Mutating a minibinder against a secreted protein

The target is a secreted protein, or possibly one domain of it: MTKLHTLMLTGCLLALSPLASAETVNLTNSADGANRDAGIAAVKKKLQDACTDRKGSPDAASFEVVFEKTSENPNVPKPYYVDGKMKCELPG

The starting binder is a helical design of 92 residues: NIKEKLKELKKLAKEVGENPYEAPKESIERVGDMAKEILFSFDPDKVEEYNKLYMKAFSFAHSVELLKKGEISLEELQNSYNDLIEAIEALL

Predicted complex (target, then binder):
Amino acid sequence: MTKLHTLMLTGCLLALSPLASAETVNLTNSADGANRDAGIAAVKKKLQDACTDRKGSPDAASFEVVFEKTSENPNVPKPYYVDGKMKCELPG
Amino acid sequence: NIKEKLKELKKLAKEVGENPYEAPKESIERVGDMAKEILFSFDPDKVEEYNKLYMKAFSFAHSVELLKKGEISLEELQNSYNDLIEAIEALL
């Protein structure tokens, strides 16, 4: 490969880089909390962290609770369980 | 014996997960019921692990009902099944 080919490709990539199609995926996770608000905050954080760990942009407004339940055992310190999902826009 | 109950729950979850559309309502509900029995039979030192099993069992049962309604995919059900199996095996 010649130096000219490398320079032309580099210049085009910096100035006219093909815009990789952003890909939106649904991430899912679960968390426990002392109450509903704590459980939701915990699962949102997990989903946002998972998205940013993949270099994505989390869509916090897309968050949904898929399933939630409170434990019937009074000895459980974090009795509120939440399954959540959130859209994550990944870079192309 | 808790280990025997855990093995029975694993077998039931496998039967339901392999044929989710055909699984009787009674079998699906039994998944949650068995996990509830296990939760209330637990050693206090493992309350969080048994509560996780309980929550994953109810989440799985709910996911089967959602699949039958066309509200989730088989992949989402399989993820819920795998989470339940993992929670069972952590206690065996």
């Amino acid at each position: 490969m010649t130096k000219l080919h490398t320079l032309m490709l580099t210049g085009c990539l910096l100035a006219l880089s093909p815009l990789a199609s952003a890909e939106t995926v649904n991430l899912t996770n679960s968390a426990d909390g002392a109450n509903r608000d704590a459980g939701i905050a915990a699962v949102k954080k997990k989903l946002q962290d998972a998205c940013t760990d993949r270099k994505g942009s989390p869509d916090a407004a897309s968050f949904e609770v898929v399933f939630e339940k409170t434990s019937e055992n009074p000895n459980v310190p974090k009795p509120y369980y939440v399954d959540g999902k959130m859209k994550c826009e990944l870079p192309g | 014996n808790i280990k025997e109950k855990l093995k029975e729950l694993k077998k039931l979850a496998k039967e339901v997960g392999e044929n989710p559309y055909e699984a009787p309502k009674e079998s699906i509900e039994r998944v949650g019921d068995m996990a509830k029995e296990i939760l209330f039979s637990f050693d206090p030192d493992k309350v969080e692990e048994y509560n996780k099993l309980y929550m994953k069992a109810f989440s799985f049962a709910h996911s089967v009902e959602l699949l039958k309604k066309g509200e989730i995919s088989l992949e989402e059900l399989q993820n819920s099944y795998n989470d339940l199996i993992e929670a069972i095996e952590a206690l065996l």

The site is a patch of target strands, including Thr28, Ser30, Val66, Phe67, Lys69, Thr70, Tyr81, Asp83 and Lys85, beside a loop running from Ser71 through Pro79. The binder lays its third helix across the strands, while Lys36, Leu39 and Phe40 from its second helix meet the target's Glu72 and Asn73.

All structures and binding outcomes here come from computation, not measurement. Every mutation is in the binder, and each candidate is built on and compared with the best design so far, which I call the reference.

According to the structural model, N51R/L66V sharply decreases binding. In the starting design, the binder's Asn51 hydrogen bonds to target Ser71 and rests against Val76, while its Leu66 only grazes target Val66. The candidate has no reliable bound position to inspect, but a long, charged arginine may fit poorly where a short amide meets the loop.

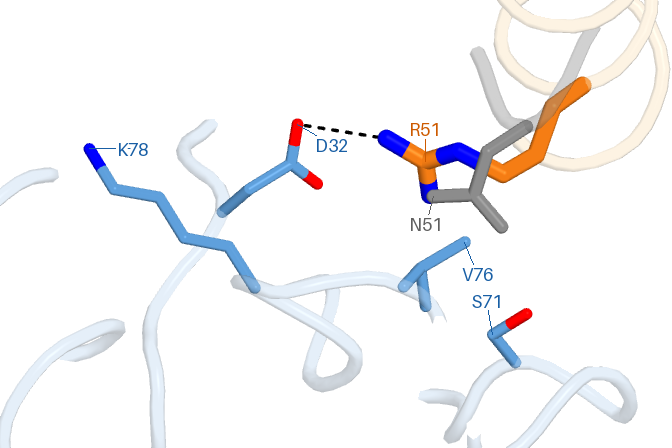
N51R near target Ser71 and Val76, with the old side chain gray, the new one orange and target residues blue. Throughout, dashed lines are the polar contacts of just the one model drawn; the text goes by what most predictions agree on, which may be fewer bonds.

Predicted binding by V47L/E71K surpasses that of the reference. The binder's Val47 hardly reaches target Asn75 and Val76, whereas the longer leucine packs against both. Lys71, in a binder loop, merely brushes target Lys85. Better packing is the likelier explanation, though the mutations are not tested apart. Both carry forward into the new reference.

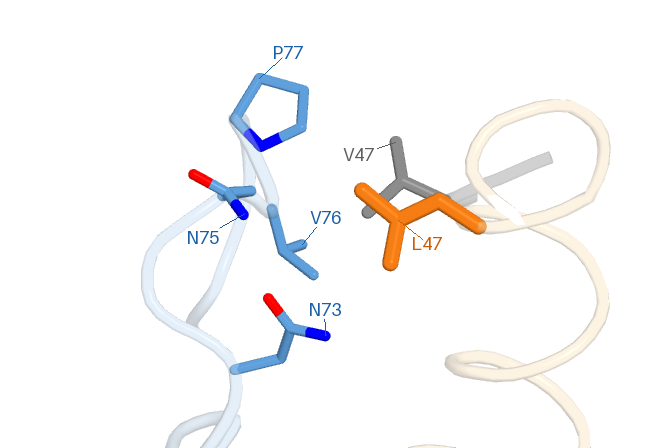
V47L beside target Asn73, Asn75 and Val76.

Y54L/F58L/E76N makes the binder bind worse in the model. The binder's Tyr54 packs against target Lys69 and hydrogen bonds to Glu72, but leucine keeps no steady contact. Leu58 still meets target Phe67 and Lys69, while Asn76 trades a salt bridge with target Lys85 for packing on Thr28. The binder also shifts, losing second-helix contacts, so the cost may be spread widely.

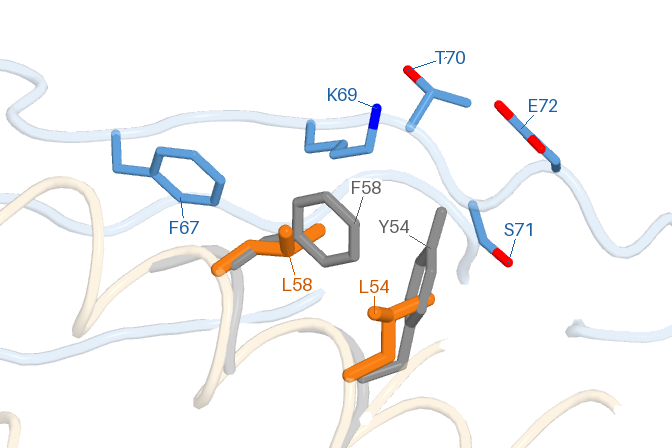
F58L and Y54L near target Phe67, Lys69 and Glu72.

With L47I/N51H/F58L, predicted binding worsens. The binder's His51 stays against target Val76 but lacks asparagine's hydrogen bond to Ser71. Ile47 keeps target Asn75 and lets go of Val76, and Leu58 retains the same partners as phenylalanine. The missing hydrogen bond is a plausible cause, although the binder's Tyr54 also loses its packing on target Lys69.

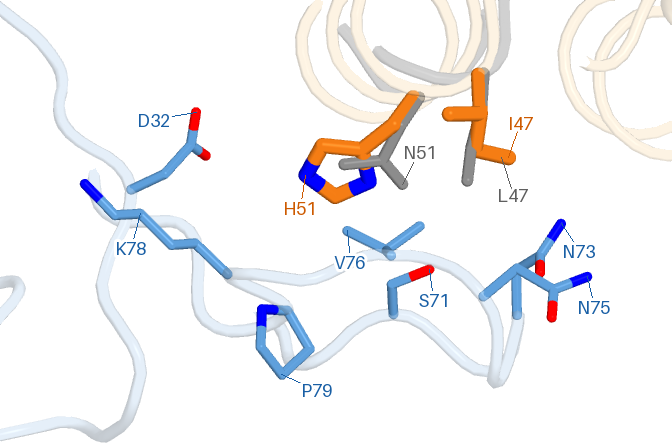
N51H and L47I near target Ser71, Asn75 and Val76.

The model has N51R/M55W/E76R greatly decreasing binding, with no trustworthy placement on the target. In the reference, the binder's Met55 nestles among target Lys69, Thr70, Ser71 and Tyr81, where a rigid tryptophan may be too bulky. E76R puts a positive charge in place of the partner of target Lys85, and N51R again removes the amide that bonds to Ser71. Any of these could be responsible.

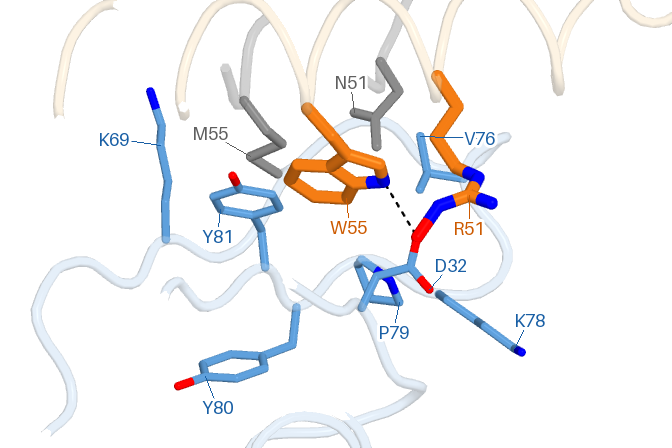
M55W and N51R near target Lys69, Val76 and Tyr81.

Computed binding by N51L/F58N trails the reference badly, and the complex is too uncertain to read contacts from. Leucine is close to asparagine in size but cannot hydrogen bond to target Ser71. Meanwhile, F58N replaces the ring lying against target Phe67 and Lys69 with a small polar group. Both positions probably receive the opposite of the chemistry they need.

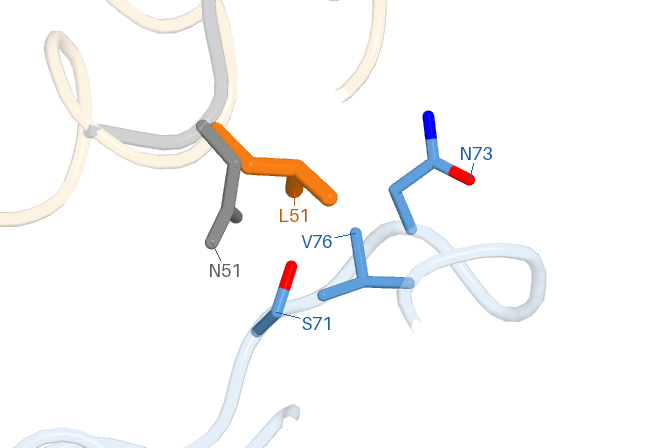
N51L overlaid on the reference's pose, near target Ser71, Asn73 and Val76.

L47Q/H62L is predicted to make the binder bind much worse, again without a dependable docking arrangement. The binder's His62 normally packs against target Phe67 and hydrogen bonds to the backbone of Val66, a bond no leucine side chain can make. Glutamine also puts a polar tip where the binder's Leu47 meets target Val76. Either change could matter.

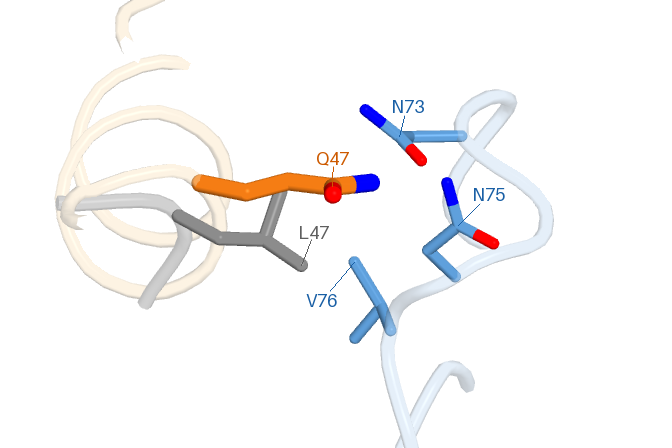
L47Q overlaid on the reference's pose, near target Asn73, Asn75 and Val76.

For Y54S/K56F, expected binding worsens steeply and the model cannot settle on a complex. Serine is probably too short to cover target Lys69 and reach Glu72 as the binder's Tyr54 does. Phenylalanine cannot reproduce the hydrogen bonds from the binder's Lys56 to target Ser30 and Tyr81.

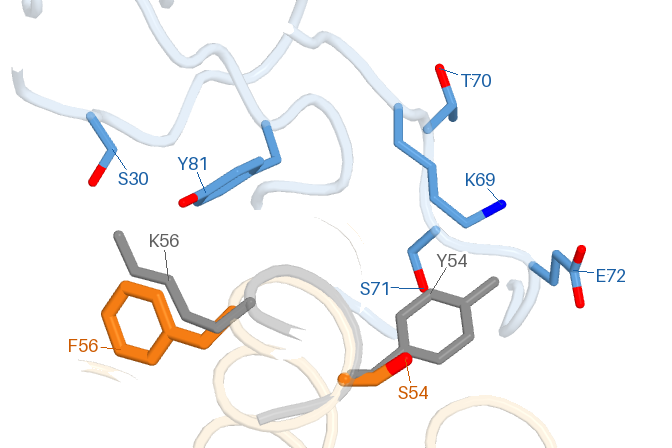
Y54S and K56F near target Ser30, Lys69, Glu72 and Tyr81.

According to the model, L47I/E48L/S63Y greatly increases binding. The binder's Ser63 has no steady contact, but tyrosine reaches across to pack on target Val66 and Asp83. Ile47 and Leu48 touch the target loop only lightly, and the binder's Leu39 and Phe40 lose their packing there. The added aromatic surface looks like the main gain, though it is not isolated. All three mutations join the reference.

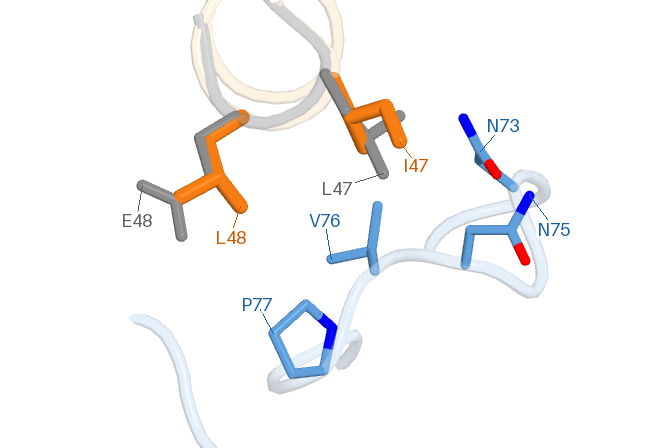
L47I and E48L beside target Asn73, Asn75, Val76 and Pro77.

Modelled binding by F40I/S59N exceeds that of the reference. The binder's Ser59 already packs on target Phe67 and hydrogen bonds to Asp83. Asparagine keeps these, packs against Tyr81 and Asp83, and adds a hydrogen bond to Tyr81. The binder's Tyr63 now bonds to target Asp83 too, while its Tyr54 loses the bond to Glu72. Ile40 has no steady contact, so the richer polar network probably explains the gain. Both mutations carry forward.

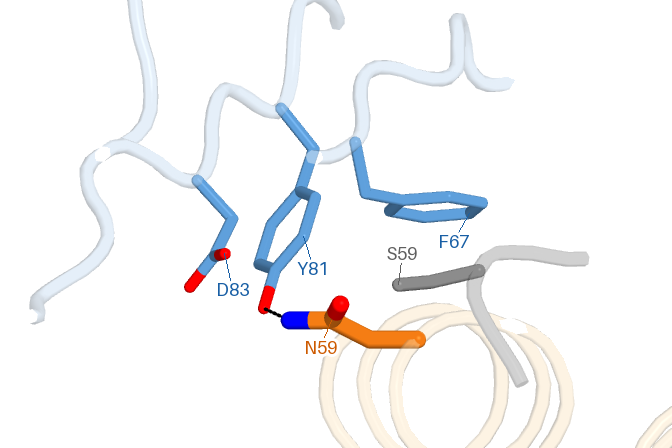
S59N among target Phe67, Tyr81 and Asp83.

H62F/L66F makes the binder bind far worse in the prediction, leaving no credible bound structure. Phenylalanine preserves a ring at binder position 62 but cannot hydrogen bond to the backbone of target Val66. With H62L, this suggests that histidine's polar nitrogen matters, although extra bulk at binder position 66 could also interfere.

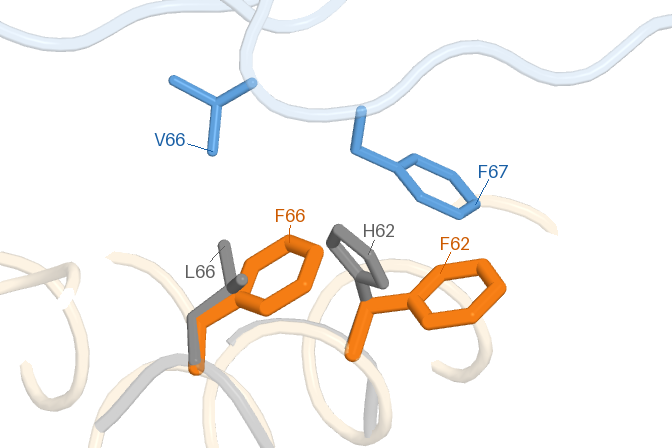
H62F and L66F overlaid on the reference's pose, near target Val66 and Phe67.

With I47N/Y63V, computed binding declines. In the current reference, the binder's Ile47 packs against target Asn73, Asn75 and Val76, and asparagine swaps that for a hydrogen bond to Asn73. Val63 scarcely reaches target Val66 and Asp83 and cannot bond as tyrosine does. The new hydrogen bonds, including one from binder Asn79 to target Thr28, apparently do not repay the lost packing.

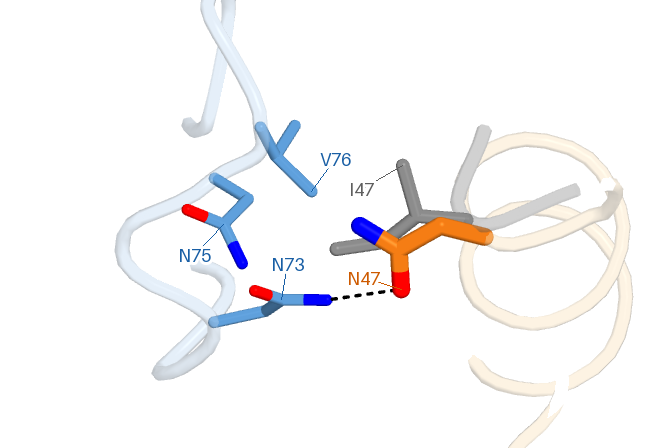
I47N beside target Asn73, Asn75 and Val76.

The structural model shows K56I/N59K strongly decreasing binding. The binder's Ile56 loses lysine's hydrogen bonds to target Ser30 and Tyr81. Lys59 still packs on target Phe67 and Asp83 but no longer bonds to Tyr81 or Asp83, and forms no salt bridge despite the opposite charge nearby. Binder Glu76 also loses target Lys85. Dismantling this polar network is the likely cause.

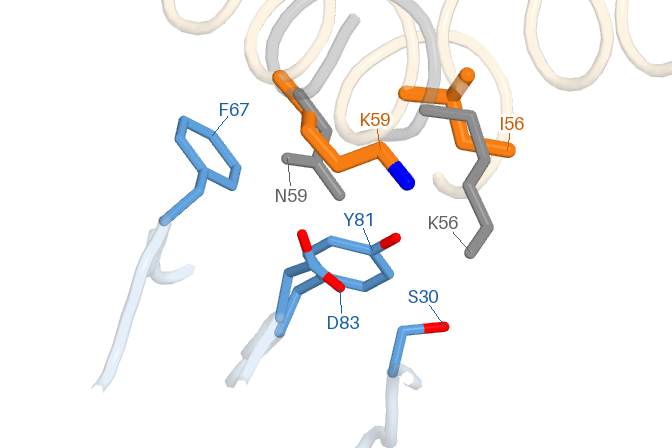
N59K and K56I near target Ser30, Phe67, Tyr81 and Asp83.

Predicted binding by L66I/L74F resembles that of the reference. The binder's Ile66 skims target Val66 just as leucine does, and neither side chain at binder position 74 holds a steady contact. Binder His62 gains packing on target Val66, and Lys71 gains a backbone hydrogen bond to target Lys85, with no evident benefit. Neither mutation is kept.

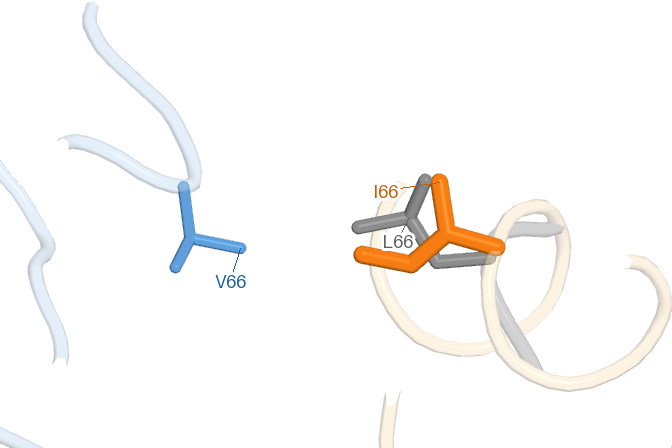
L66I next to target Val66.

F58A/Y63F makes the binder bind worse in the model. The binder's Phe63 keeps the packing on target Val66 and Asp83 but, lacking a hydroxyl, loses the hydrogen bond to Asp83. Ala58 still touches target Phe67 and Lys69, though with much less side chain to offer, and binder Ile47 slips off target Asn75 and Val76. Both the hydroxyl and the ring at 58 may contribute.

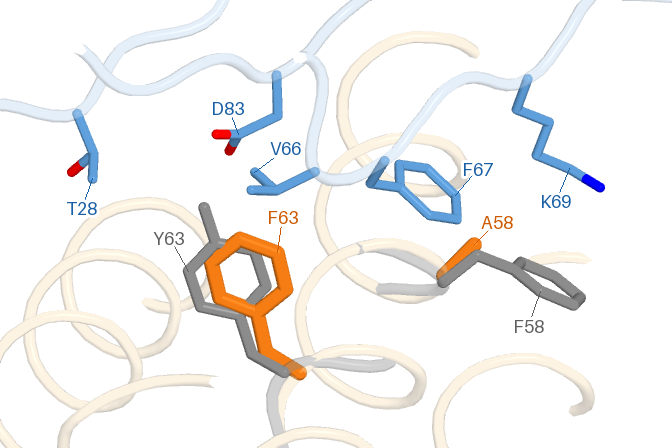
Y63F and F58A near target Val66, Phe67, Lys69 and Asp83.

For L66I/N79Q, predicted binding holds. The binder's Gln79, like the asparagine before it, makes only glancing contact with target Thr28, and Ile66 again just brushes target Val66. Conservative swaps at these fringe positions seem to matter little, and the reference stays as it is.

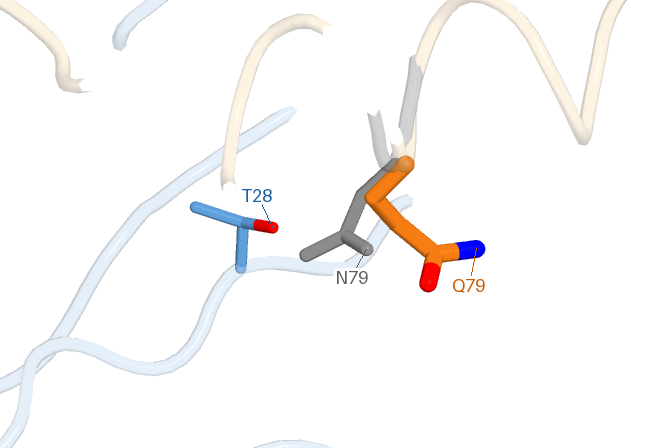
N79Q next to target Thr28.

According to the model, N59S/Y63K decreases binding. Returning to serine at binder position 59 keeps the hydrogen bond to target Asp83 but gives up Tyr81. The binder's Lys63 packs on target Val66 and Asp83 and forms a salt bridge with the latter. That looks attractive, but an exposed charge pair competes with water and may not compensate for losing both amide and ring.

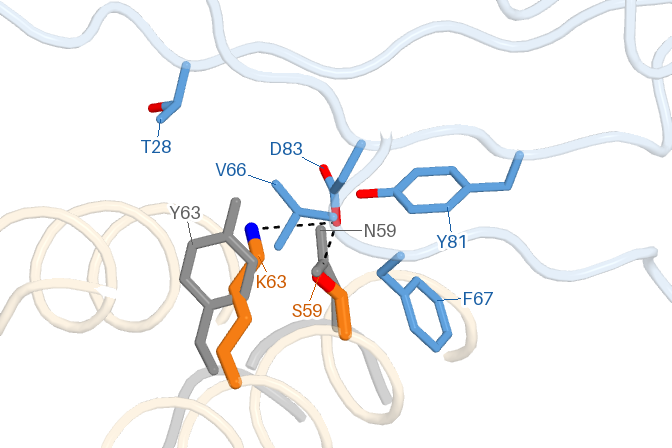
N59S and Y63K near target Val66, Phe67, Tyr81 and Asp83.

Computed binding by F58L/Y63W/E76N falls far behind the reference. The binder's Trp63 keeps tyrosine's contacts, hydrogen bond included, and adds target Thr28, while Leu58 retains its partners. However, Asn76 loses the salt bridge to target Lys85, binder Lys56 stops bonding to target Tyr81, and binder Met55 leaves Thr70. The larger ring may nudge the helix out of place, but the three effects cannot be separated.

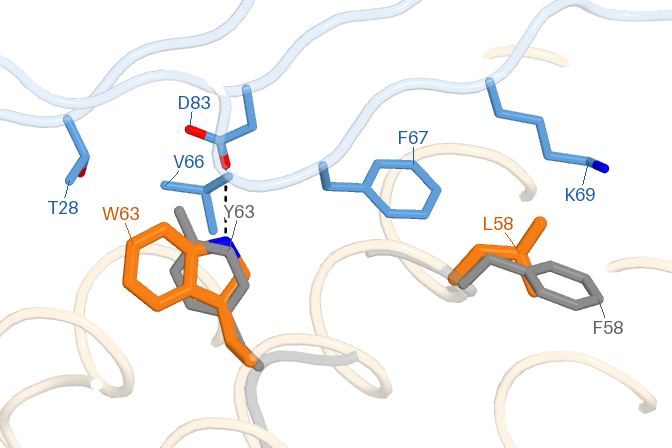
Y63W and F58L near target Thr28, Val66, Phe67, Lys69 and Asp83.

The best design overall is therefore F40I/V47I/E48L/S59N/S63Y/E71K relative to the start. Its modelled interface is confident, and it is predicted to bind far better than the starting binder.

Its sequence is: NIKEKLKELKKLAKEVGENPYEAPKESIERVGDMAKEILISFDPDKILEYNKLYMKAFNFAHYVELLKKGKISLEELQNSYNDLIEAIEALL

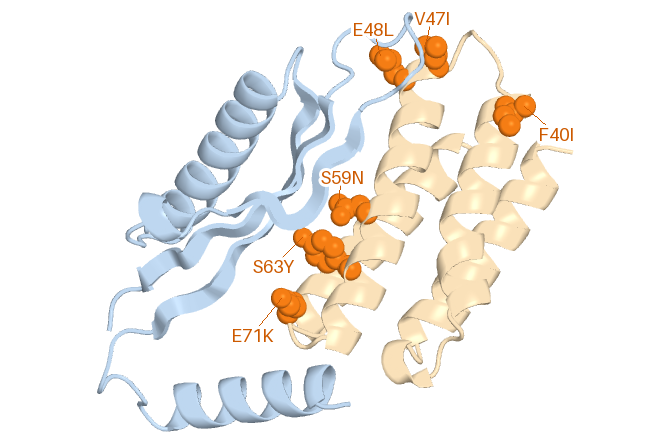
The final complex, with the target pale blue, the binder pale orange and side chains that differ from the start as orange spheres.

The predictions favor a binder whose third helix carries the interface by alternating packing with well-placed hydrogen bonds. At the target loop, they favor an aliphatic Ile or Leu at binder position 47 and a short amide, Asn51, for target Ser71. Over target Phe67, Lys69 and Thr70, they favor the binder's aromatic Tyr54 and Phe58 around a flexible Met55.

Elsewhere on the strands, the preferred binder side chains both pack and bond: Lys56 for target Ser30 and Tyr81, Asn59 for Tyr81 and Asp83, His62 for Phe67 and the Val66 backbone, and Tyr63 for Val66 and Asp83. From the fourth helix, an acidic Glu76 suits target Lys85. Binder positions 66, 74 and 79 tolerate some modest swaps, and the second helix's contacts appear dispensable.

The predictions argue against making binder position 47 polar, replacing Asn51, shrinking the rings at 54, 58 or 63, putting purely hydrophobic side chains at 56 or 62, or removing the charge at 76. Lysine opposite target Asp83 also brings no predicted gain in the combinations tried. Since every candidate combines mutations, each single-position preference remains an inference.